Side-chain chemistry at a VH/VL interface with butyrophilin-like protein 9

The surface considered here asks an antibody to satisfy several kinds of chemistry at once. Two neighbouring aspartates and a separate glutamate offer negative charge, which calls for positive partners. Between and beside them lie valine, proline and alanine, which offer only nonpolar surface, along with a tyrosine that can be met by aromatic or aliphatic groups. A flexible-looking loop adds a glutamine, a leucine and exposed backbone. A binder has to place charge, small polar groups and greasy contacts close together without letting one spoil another.

The target is the Ig-like V-type domain of human butyrophilin-like protein 9, and the binder is an antibody Fv made of VH and VL. Every structure and every binding effect described here is inferred by computation; none has been observed in an experiment.

Target sequence: EVEFPCHLWPQLDAQQMEIRWFRSQTFNVVHLYQEQQELPGRQMPAFRNRTKLVKDDIAYGSVVLQLHSIIPSDKGTYGCRF

Starting binder sequences: VH: EVQLVESGGGLVQPKGSLKLSCAASGFTFHLAAMNWVRQAPGKGLEWVARIEGRASGSVTYYADSVKDRFTISRDDSQSMLYLQMNNLKTEDTAMYYCVRISKGYWGQGTSVTVSS VL: DIQMTQSPASLSASVGETVTITCRASGNIYGQLAWFQQKQGKSPQLLVYNANKLADGVPSRFSGSGSGTQYSLKINSLQPEDFGSYYCQHHINYHYTFGGGTKLEIK

Modelled complex:
């Protein structure tokens, strides 16, 4: 299991924001949170059913994406944006 | 249920050292940023230190009053939070709370008295 | 760091009254403010986060408001269990600063 943090600065409430995790380029969607929902249909197929968004601190501008069932092809550069 | 249980408080002389512990349960500890907050007898609350979750590099922050004397640390495999207190002063006398501030989870506190 | 000025320092009120406690920040804290209640001999409890959002299980007679540098906690129709100390707290810039507290006592 690998974890990817995303922090909003300043530490604002992010519940109403779009939050996107991506691999290399922003169109390579690993996980999408939009309109207070997680949108698995927008994920790259390789990541479907393998990601979990931890939203415990989303009201404080902090989220963590968990990627489980790691495979060697998961190597690469990952990013997030609000 | 969430529990935060502090231990390790006691009576110590000025310039002494003490290590506080906090056992956490009921939540995924390594995901949580954790804090120590203290309250001197009859006084208000004072934030002491913070340590970020593992995914955020467990970065530490300190109040100016304790910087360079106190060290916050965590053991995520044991779900334990620590506060190492060195060069203690009488003004460090307080009840020390283990806190997950964002969720409002507070322990019952452990008492530290610094007196000659 | 941003300083918090909480007022009043103490307040006496009767059951059924409405009271307001204020916090002023020395700079904009963007609504990143919480209110905590501490009853005698107990650990503090979260009442309000992000200035105006009630924590789970908190009665609706509590409400928070404010923006920028000025914030308030309002308690409508005081109950016997509401007496104790109240603290505001900001979390901007990864430092957590509490106000000086307000002791709410029964008249």
């Amino acid at each position: 299991e690998v974890e990817f943090p995303c922090h909003l600065w300043p530490q604002l409430d992010a519940q109403q924001m779009e939050i996107r995790w991506f691999r290399s380029q922003t169109f390579n969607v690993v996980h999408l949170y939009q309109e207070q929902q997680e949108l698995p249909g927008r994920q790259m197929p390789a990541f479907r059913n393998r990601t979990k968004l931890v939203k415990d601190d989303i009201a404080y501008g902090s989220v963590v994406l968990q990627l489980h069932s790691i495979i060697p092809s998961d190597k690469g550069t990952y990013g997030c944006r609000f | 249920e969430v529990q935060l249980v502090e231990s390790g408080g006691g009576l110590v002389q000025p310039k002494g050292s003490l290590k506080l512990s906090c056992a956490a349960s009921g939540f995924t500890f390594h995901l949580a940023a954790m804090n120590w907050v203290r309250q001197a007898p009859g006084k208000g609350l004072e934030w002491v230190a913070r340590i970020e979750g593992r995914a955020s590099g467990s970065v530490t922050y300190y109040a100016d009053s304790v910087k360079d004397r106190f060290t916050i640390s965590r053991d995520d495999s044991q779900s334990m939070l620590y506060l190492q207190m060195n060069n203690l002063k009488t003004e460090d006398t307080a009840m020390y709370y283990c806190v997950r501030i964002s969720k409002g989870y507070w322990g019952q506190g452990t008492s530290v008295t610094v007196s000659s | 760091d941003i300083q918090m000025t909480q007022s009043p320092a103490s307040l006496s009120a009767s059951v059924g009254e409405t009271v307001t406690i204020t916090c002023r920040a020395s700079g904009n804290i963007y609504g990143q403010l919480a209110w905590f209640q501490q009853k005698q001999g107990k650990s503090p409890q979260l009442l309000v986060y992000n200035a105006n959002k009630l924590a789970d299980g908190v009665p609706s007679r509590f409400s928070g408001s404010g923006s920028g540098t000025q914030y308030s906690l309002k308690i409508n129709s005081l109950q016997p269990e509401d007496f104790g100390s109240y603290y505001c707290q900001h979390h901007i810039n990864y430092h957590y600063t509490f106000g000086g507290g307000t002791k709410l006592e029964i008249k």

Residues are numbered sequentially along each chain shown, not by an antibody numbering scheme. In the starting model, VH covers one side of the site. His30 hydrogen-bonds to target Glu3, Leu31 lies against Val54, Ala55 sits among Glu3, Pro5 and Val64, and Ser56 hydrogen-bonds to His7. In CDR-H3, Arg100 forms salt bridges with Asp56 and Asp57, Ser102 hydrogen-bonds to Asp57 and touches Tyr60, and Lys103 meets Asp56. VL covers the rest, with Gln32, His91 and Tyr94 near target Gln11, Tyr49 and Asn50 near Ala59, and Lys53 paired with Asp13. Each mutation below is made on the best design so far, which at first is this starting binder.

The first design places valine in place of VL Asn50. This CDR-L2 residue uses its side chain to hydrogen-bond to the backbone of target Ala59. The mutation is predicted to bind better than the starting binder, and it is carried forward. Val50 gives up the hydrogen bond and rests against Ala59 instead, a nonpolar match that probably suits an alanine surface. In the same model VH Arg54 gains a salt bridge with target Glu3, so the benefit may not come from Val50's own contact alone.

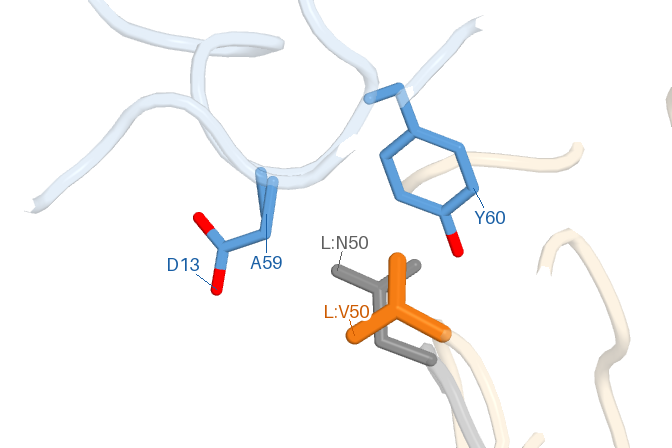
Valine in place of VL Asn50, with the old side chain in gray, the new one in orange and target residues Asp13, Ala59 and Tyr60 in blue. Each close-up shows one of several predicted models, with close polar atoms joined by dashes; the discussion ignores those that don't recur across predictions.

The next design has threonine in place of VH Arg100, the CDR-H3 residue that forms salt bridges with target Asp56 and Asp57. It scores below the best design so far and is set aside. Thr100 keeps no lasting contact with the target. VH Lys103 picks up a salt bridge with Asp56, and VL Gln32 gains contacts with Ala59 and Tyr60, yet these do not make up the difference. The likely reason is the loss of a positive charge facing two acids.

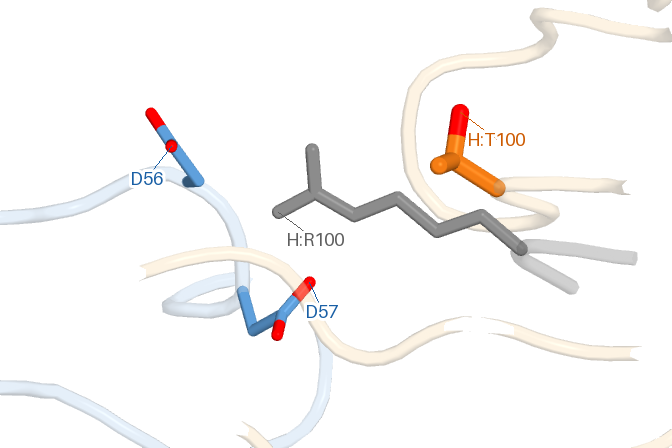
Threonine in place of VH Arg100, near target residues Asp56 and Asp57.

Attention moves to CDR-L3, with tyrosine in place of VL His91. In the best design so far, His91 lies against target Tyr60. The mutation is expected to reduce affinity, so His91 stays. Tyr91 still lies against Tyr60, and the listed contacts therefore do not explain the drop. The larger side chain may simply fit less well here, but the model does not show this directly.

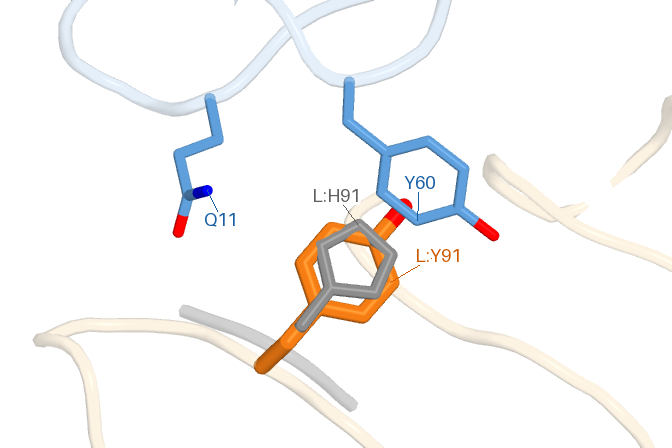
Tyrosine in place of VL His91, near target residues Gln11 and Tyr60.

Another design carries serine in place of VH Ala55. This small CDR-H2 residue sits against target Pro5 and Val64. The design underperforms the best design so far in silico, and alanine is retained. Ser55 keeps its contact with Pro5 but loses the one with Val64. A hydroxyl group is probably a poorer neighbour than a methyl group for this nonpolar patch.

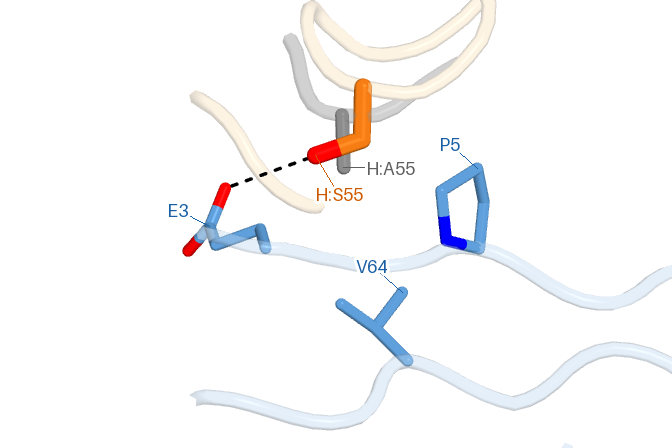
Serine in place of VH Ala55, near target residues Glu3, Pro5 and Val64.

At VL position 91 again, the next mutation is glutamate in place of His91, which still rests against target Tyr60. It is expected to hurt binding badly, and the best design so far is unchanged. The model offers no reliable placement for Glu91, so no new contacts can be read from it. A plausible cause is that a negative charge finds no positive partner beside Tyr60 and Gln11.

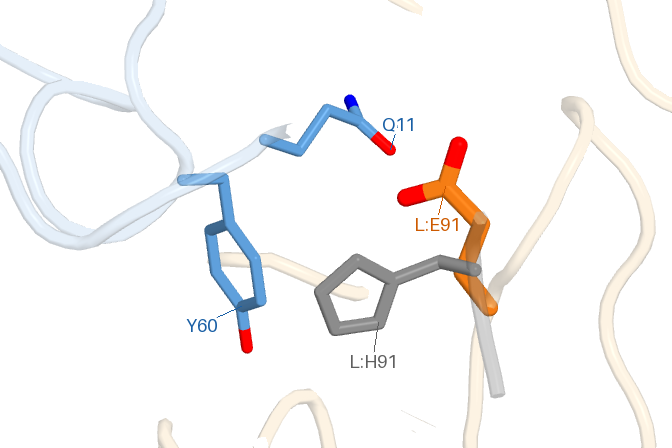
Glutamate in place of VL His91, near target residues Gln11 and Tyr60.

In CDR-H3, tyrosine in place of VH Ser102 exchanges a small side chain for a large aromatic one. Ser102 hydrogen-bonds to target Asp57 and touches Tyr60. The design scores level with the best design so far, which therefore stays as it is. Tyr102 contacts more of the target: it hydrogen-bonds to Gln11, lies against Asp57 and Tyr60, and makes a hydrogen bond to Tyr60 through its own backbone. It no longer hydrogen-bonds to Asp57, however, and that loss may offset the added contact.

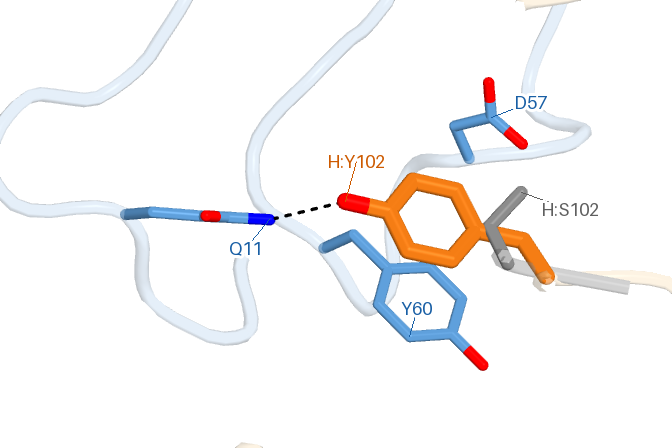
Tyrosine in place of VH Ser102, near target residues Gln11, Asp57 and Tyr60.

The next design tests valine in place of VH Leu31, a CDR-H1 residue that lies against target Val54. It is predicted to bind worse, and leucine is kept. Val31 still touches Val54, so the type of contact is unchanged. Valine is the smaller side chain, and it probably covers less of this nonpolar surface.

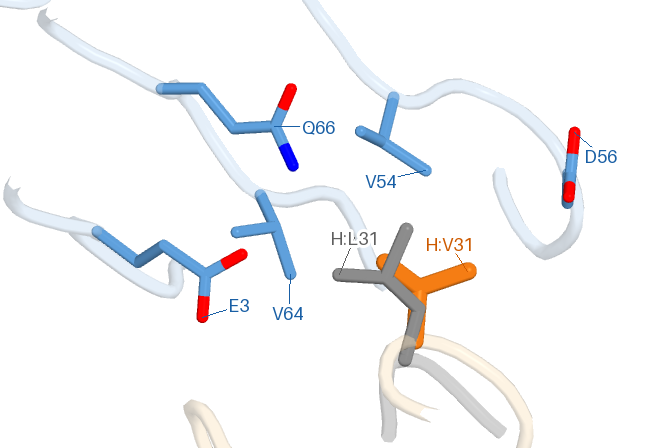
Valine in place of VH Leu31, near target residues Glu3, Val54, Asp56, Val64 and Gln66.

A second mutation at VH position 55 puts arginine in place of Ala55, the residue that sits against target Pro5 and Val64. This design scores far below the best design so far and is not carried forward. Arg55 has no trustworthy position in the model. Although Glu3 is close by, a long, charged side chain is probably too large for a place that alanine fills, and poorly matched to proline and valine.

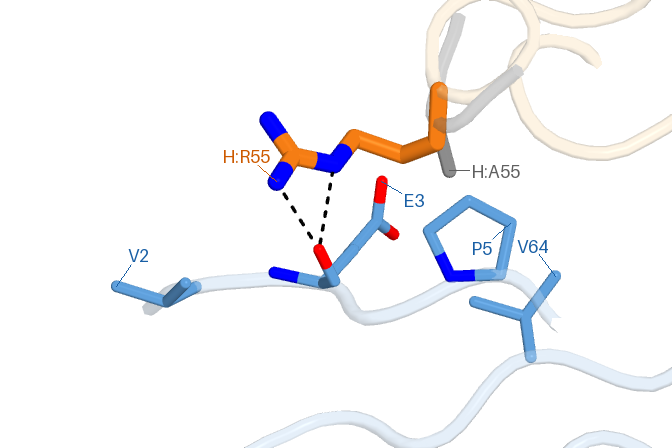
Arginine in place of VH Ala55, near target residues Val2, Glu3, Pro5 and Val64.

Returning to VH position 102, the next design has threonine in place of Ser102, which hydrogen-bonds to target Asp57 and touches Tyr60. The mutation is expected to enhance affinity, and it joins Val50 in the best design so far. Thr102 keeps both of serine's contacts and also rests against Asp57. Threonine retains the hydroxyl and adds a methyl group, so the likely gain is extra contact at no cost in hydrogen bonding.

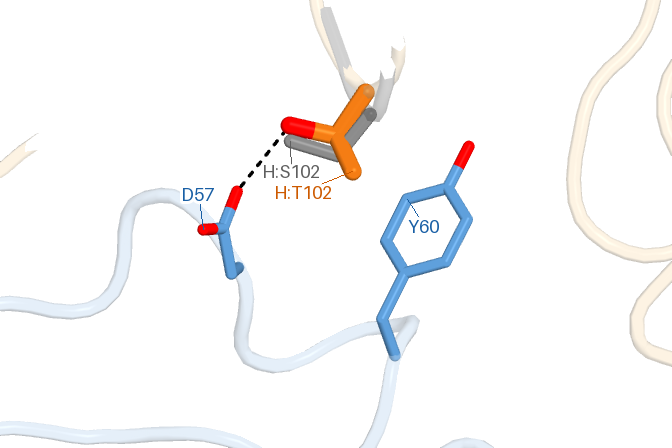
Threonine in place of VH Ser102, near target residues Asp57 and Tyr60.

In CDR-L1, asparagine takes the place of VL Gln32. The glutamine side chain hydrogen-bonds to the backbone of target Gln11 and Ala59 and also lies against Gln11 and Tyr60. The change is expected to make little difference, and glutamine stays. Asn32 still hydrogen-bonds to the backbone of Gln11 and adds a hydrogen bond to that residue's side chain, but it loses its reach to Ala59 and Tyr60. The shorter amide seems to trade some contacts for others.

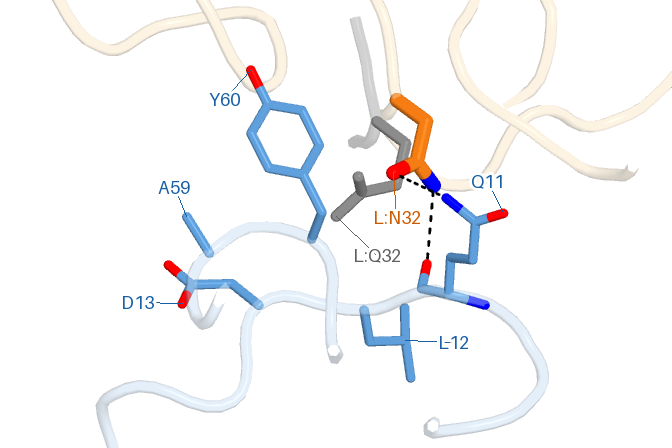
Asparagine in place of VL Gln32, near target residues Gln11, Leu12, Asp13, Ala59 and Tyr60.

A further mutation at VH position 100 sets phenylalanine in place of Arg100, which in the best design so far forms a salt bridge with target Asp56. The predicted loss is large, and arginine remains. No dependable pose is found for Phe100. An uncharged aromatic ring cannot pair with an aspartate as arginine does, which is the probable reason for the fall.

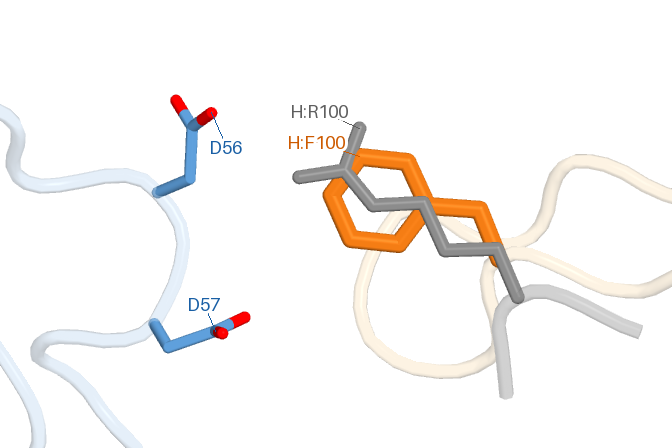
Phenylalanine in place of VH Arg100, near target residues Asp56 and Asp57.

The next design has valine in place of VL Tyr49. This is a framework residue, but it takes part in the interface by lying against target Ala59 and Tyr60. The design scores below the best design so far and goes no further. Val49 keeps the contact with Tyr60 and loses the one with Ala59. A smaller side chain without an aromatic ring probably covers too little here.

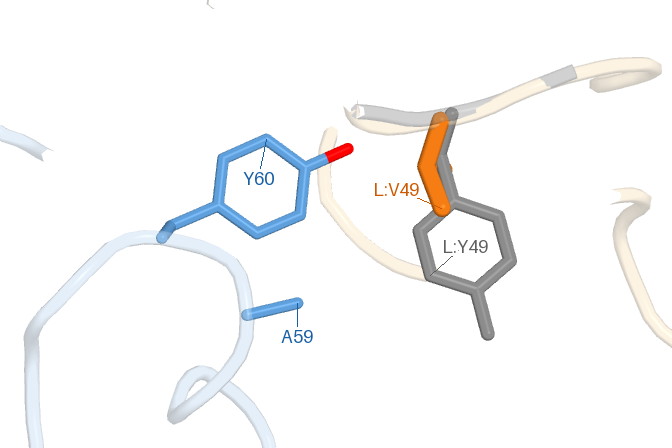
Valine in place of VL Tyr49, near target residues Ala59 and Tyr60.

Tryptophan in place of VL Tyr94 enlarges an aromatic residue of CDR-L3. Tyr94 lies against target Gln11 and also hydrogen-bonds to it through its own backbone. In silico, the design performs about as well as the best design so far, which is left unaltered. Trp94 holds no lasting contact with the target. The model does not show what compensates for the lost contacts; perhaps they contribute little to begin with.

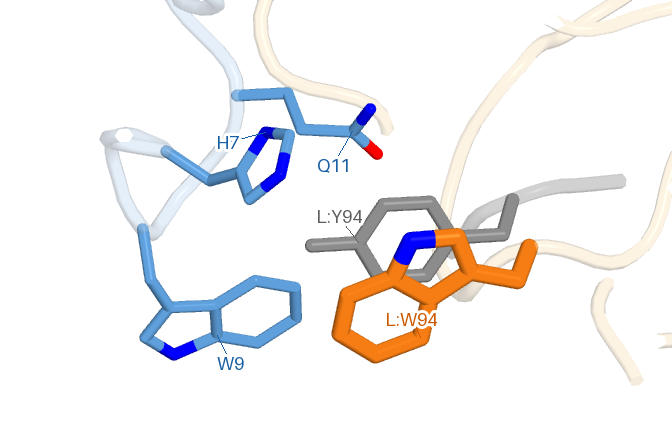
Tryptophan in place of VL Tyr94, near target residues His7, Trp9 and Gln11.

At the same position, phenylalanine in place of VL Tyr94 removes only the hydroxyl group from a residue that touches target Gln11 by side chain and backbone. Again the predicted effect is close to nil, and tyrosine is kept. Phe94 makes only glancing contact with Trp9 and Gln11. The tyrosine hydroxyl therefore does not appear to matter much to predicted binding.

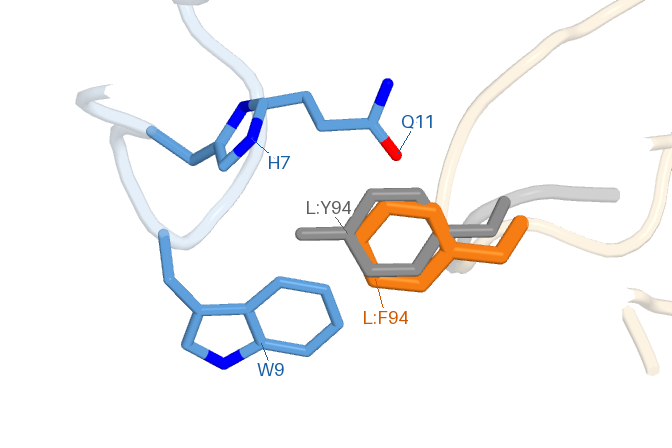
Phenylalanine in place of VL Tyr94, near target residues His7, Trp9 and Gln11.

CDR-L3 is revisited with leucine in place of VL His91, which rests against target Tyr60. This design outperforms the best design so far in silico and replaces it. Leu91 stays against Tyr60 and gains a hydrogen bond from its backbone to Gln11. VL Gln32 also gains a hydrogen bond to the Gln11 side chain, while VH Ala55 loses its contact with Glu3. A compact nonpolar side chain probably suits the face of Tyr60, though the changes elsewhere may contribute.

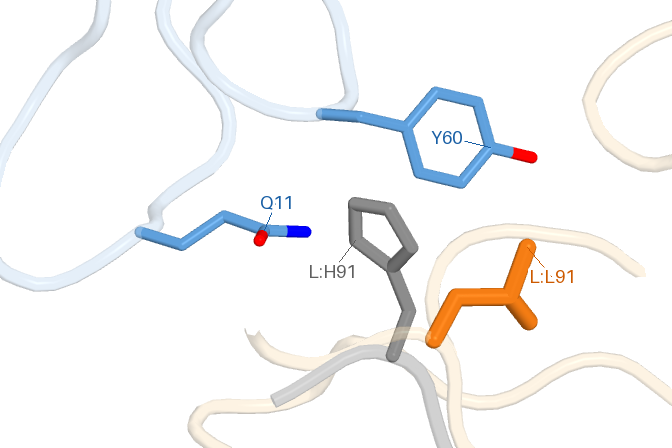
Leucine in place of VL His91, near target residues Gln11 and Tyr60.

The framework position is tested again with arginine in place of VL Tyr49, which lies against target Ala59 and Tyr60. The design is predicted to bind worse, and tyrosine stays. Arg49 only grazes Tyr60. Nearby, Leu91 loses its contact with Tyr60, and VL Asn93 loses a backbone hydrogen bond to Gln11. A charged, flexible side chain is probably a weak substitute for an aromatic ring against this uncharged surface.

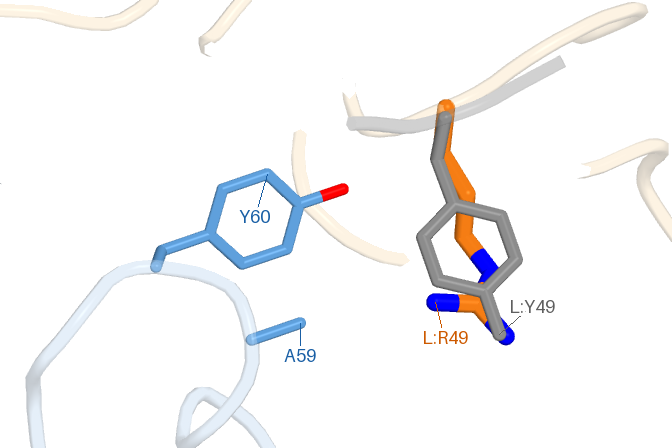
Arginine in place of VL Tyr49, near target residues Ala59 and Tyr60.

The following design has aspartate in place of VH Thr102, the residue that hydrogen-bonds to target Asp57 and rests against both Asp57 and Tyr60. It scores far below the best design so far, and threonine is retained. Asp102 has no reliable placement in the model. The likely reason is repulsion, since the mutation brings a negative charge towards target Asp56 and Asp57.

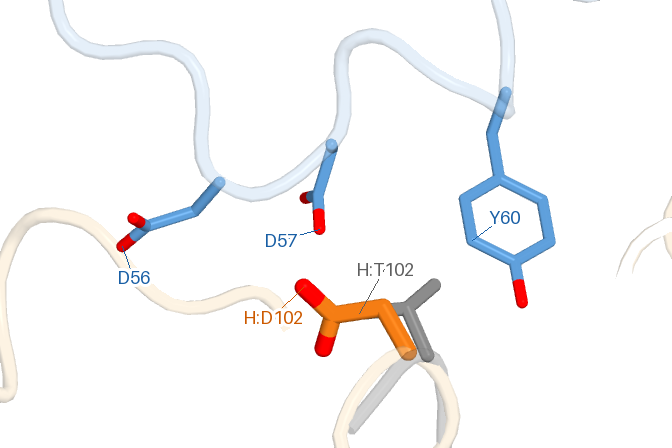
Aspartate in place of VH Thr102, laid onto the earlier design's pose, near target residues Asp56, Asp57 and Tyr60.

Arginine in place of VL Tyr30 changes a CDR-L1 residue that lies against target Pro10 and Leu12. The design scores much the same as the best design so far, so Tyr30 is kept. Arg30 touches the same two residues, and VH Lys103 gains a salt bridge with Asp56, without a visible benefit to predicted binding. The preserved contacts fit the flat result.

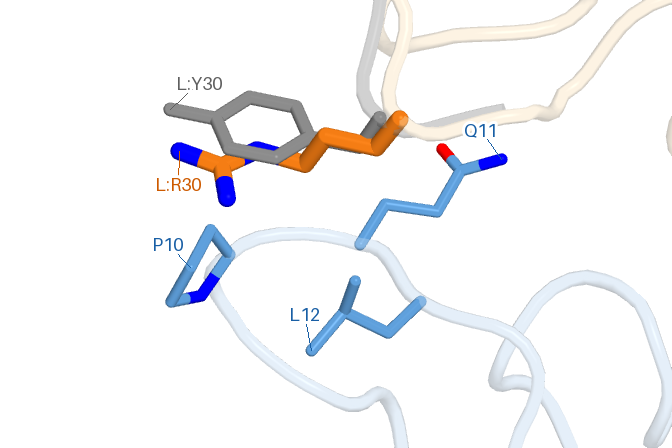
Arginine in place of VL Tyr30, near target residues Pro10, Gln11 and Leu12.

The overall best design therefore carries three mutations: valine in place of VL Asn50, threonine in place of VH Ser102 and leucine in place of VL His91. It is predicted to bind far better than the starting binder, and confidence in its modelled interface is moderate.

Final binder sequences: VH: EVQLVESGGGLVQPKGSLKLSCAASGFTFHLAAMNWVRQAPGKGLEWVARIEGRASGSVTYYADSVKDRFTISRDDSQSMLYLQMNNLKTEDTAMYYCVRITKGYWGQGTSVTVSS VL: DIQMTQSPASLSASVGETVTITCRASGNIYGQLAWFQQKQGKSPQLLVYVANKLADGVPSRFSGSGSGTQYSLKINSLQPEDFGSYYCQHLINYHYTFGGGTKLEIK

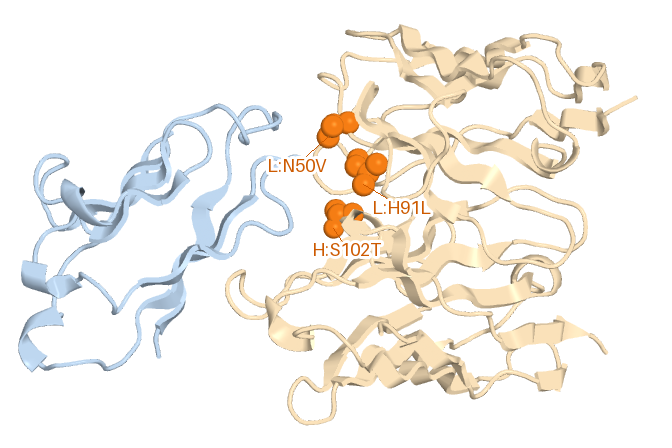
The whole final complex, with the target in pale blue, the binder in pale orange and the side chains that differ from the start as orange spheres.

Taken together, the predictions favor a binder that matches each part of this site with its own kind of side chain. Towards target Asp56 and Asp57, they favor a positive charge at VH position 100, where arginine outscores both threonine and phenylalanine. Next to it, position 102 favors a small side chain with a hydroxyl group. Threonine is better than serine there, tyrosine only equals serine, and aspartate is strongly disfavored, so negative charge facing the two aspartates is best avoided.

Against the nonpolar patch of Pro5, Val54 and Val64, the predictions favor leucine at VH position 31 and a small, nonpolar alanine at position 55. Serine is worse at 55, and arginine is much worse.

Around Ala59 and Tyr60, VL does best with nonpolar or aromatic contact. Tyrosine at position 49 outscores valine and arginine. Valine at position 50 is better than asparagine, although a salt bridge between VH Arg54 and target Glu3 appears in the same model and may share the credit. Position 91 favors leucine over histidine, disfavors tyrosine, and strongly disfavors glutamate. Since tyrosine keeps the contact with Tyr60 and still scores worse, contact alone is not a sufficient guide there.

Other positions look more forgiving. At VL positions 30, 32 and 94, the substitutions tested leave predicted binding about the same, so these are reasonable places to adjust other properties. VH His30, Arg54 and Ser56 and VL Lys53 also make polar or charged contacts in the final model, with Glu3, His7 and Asp13, but none of them is mutated here, and their importance remains untested even by computation.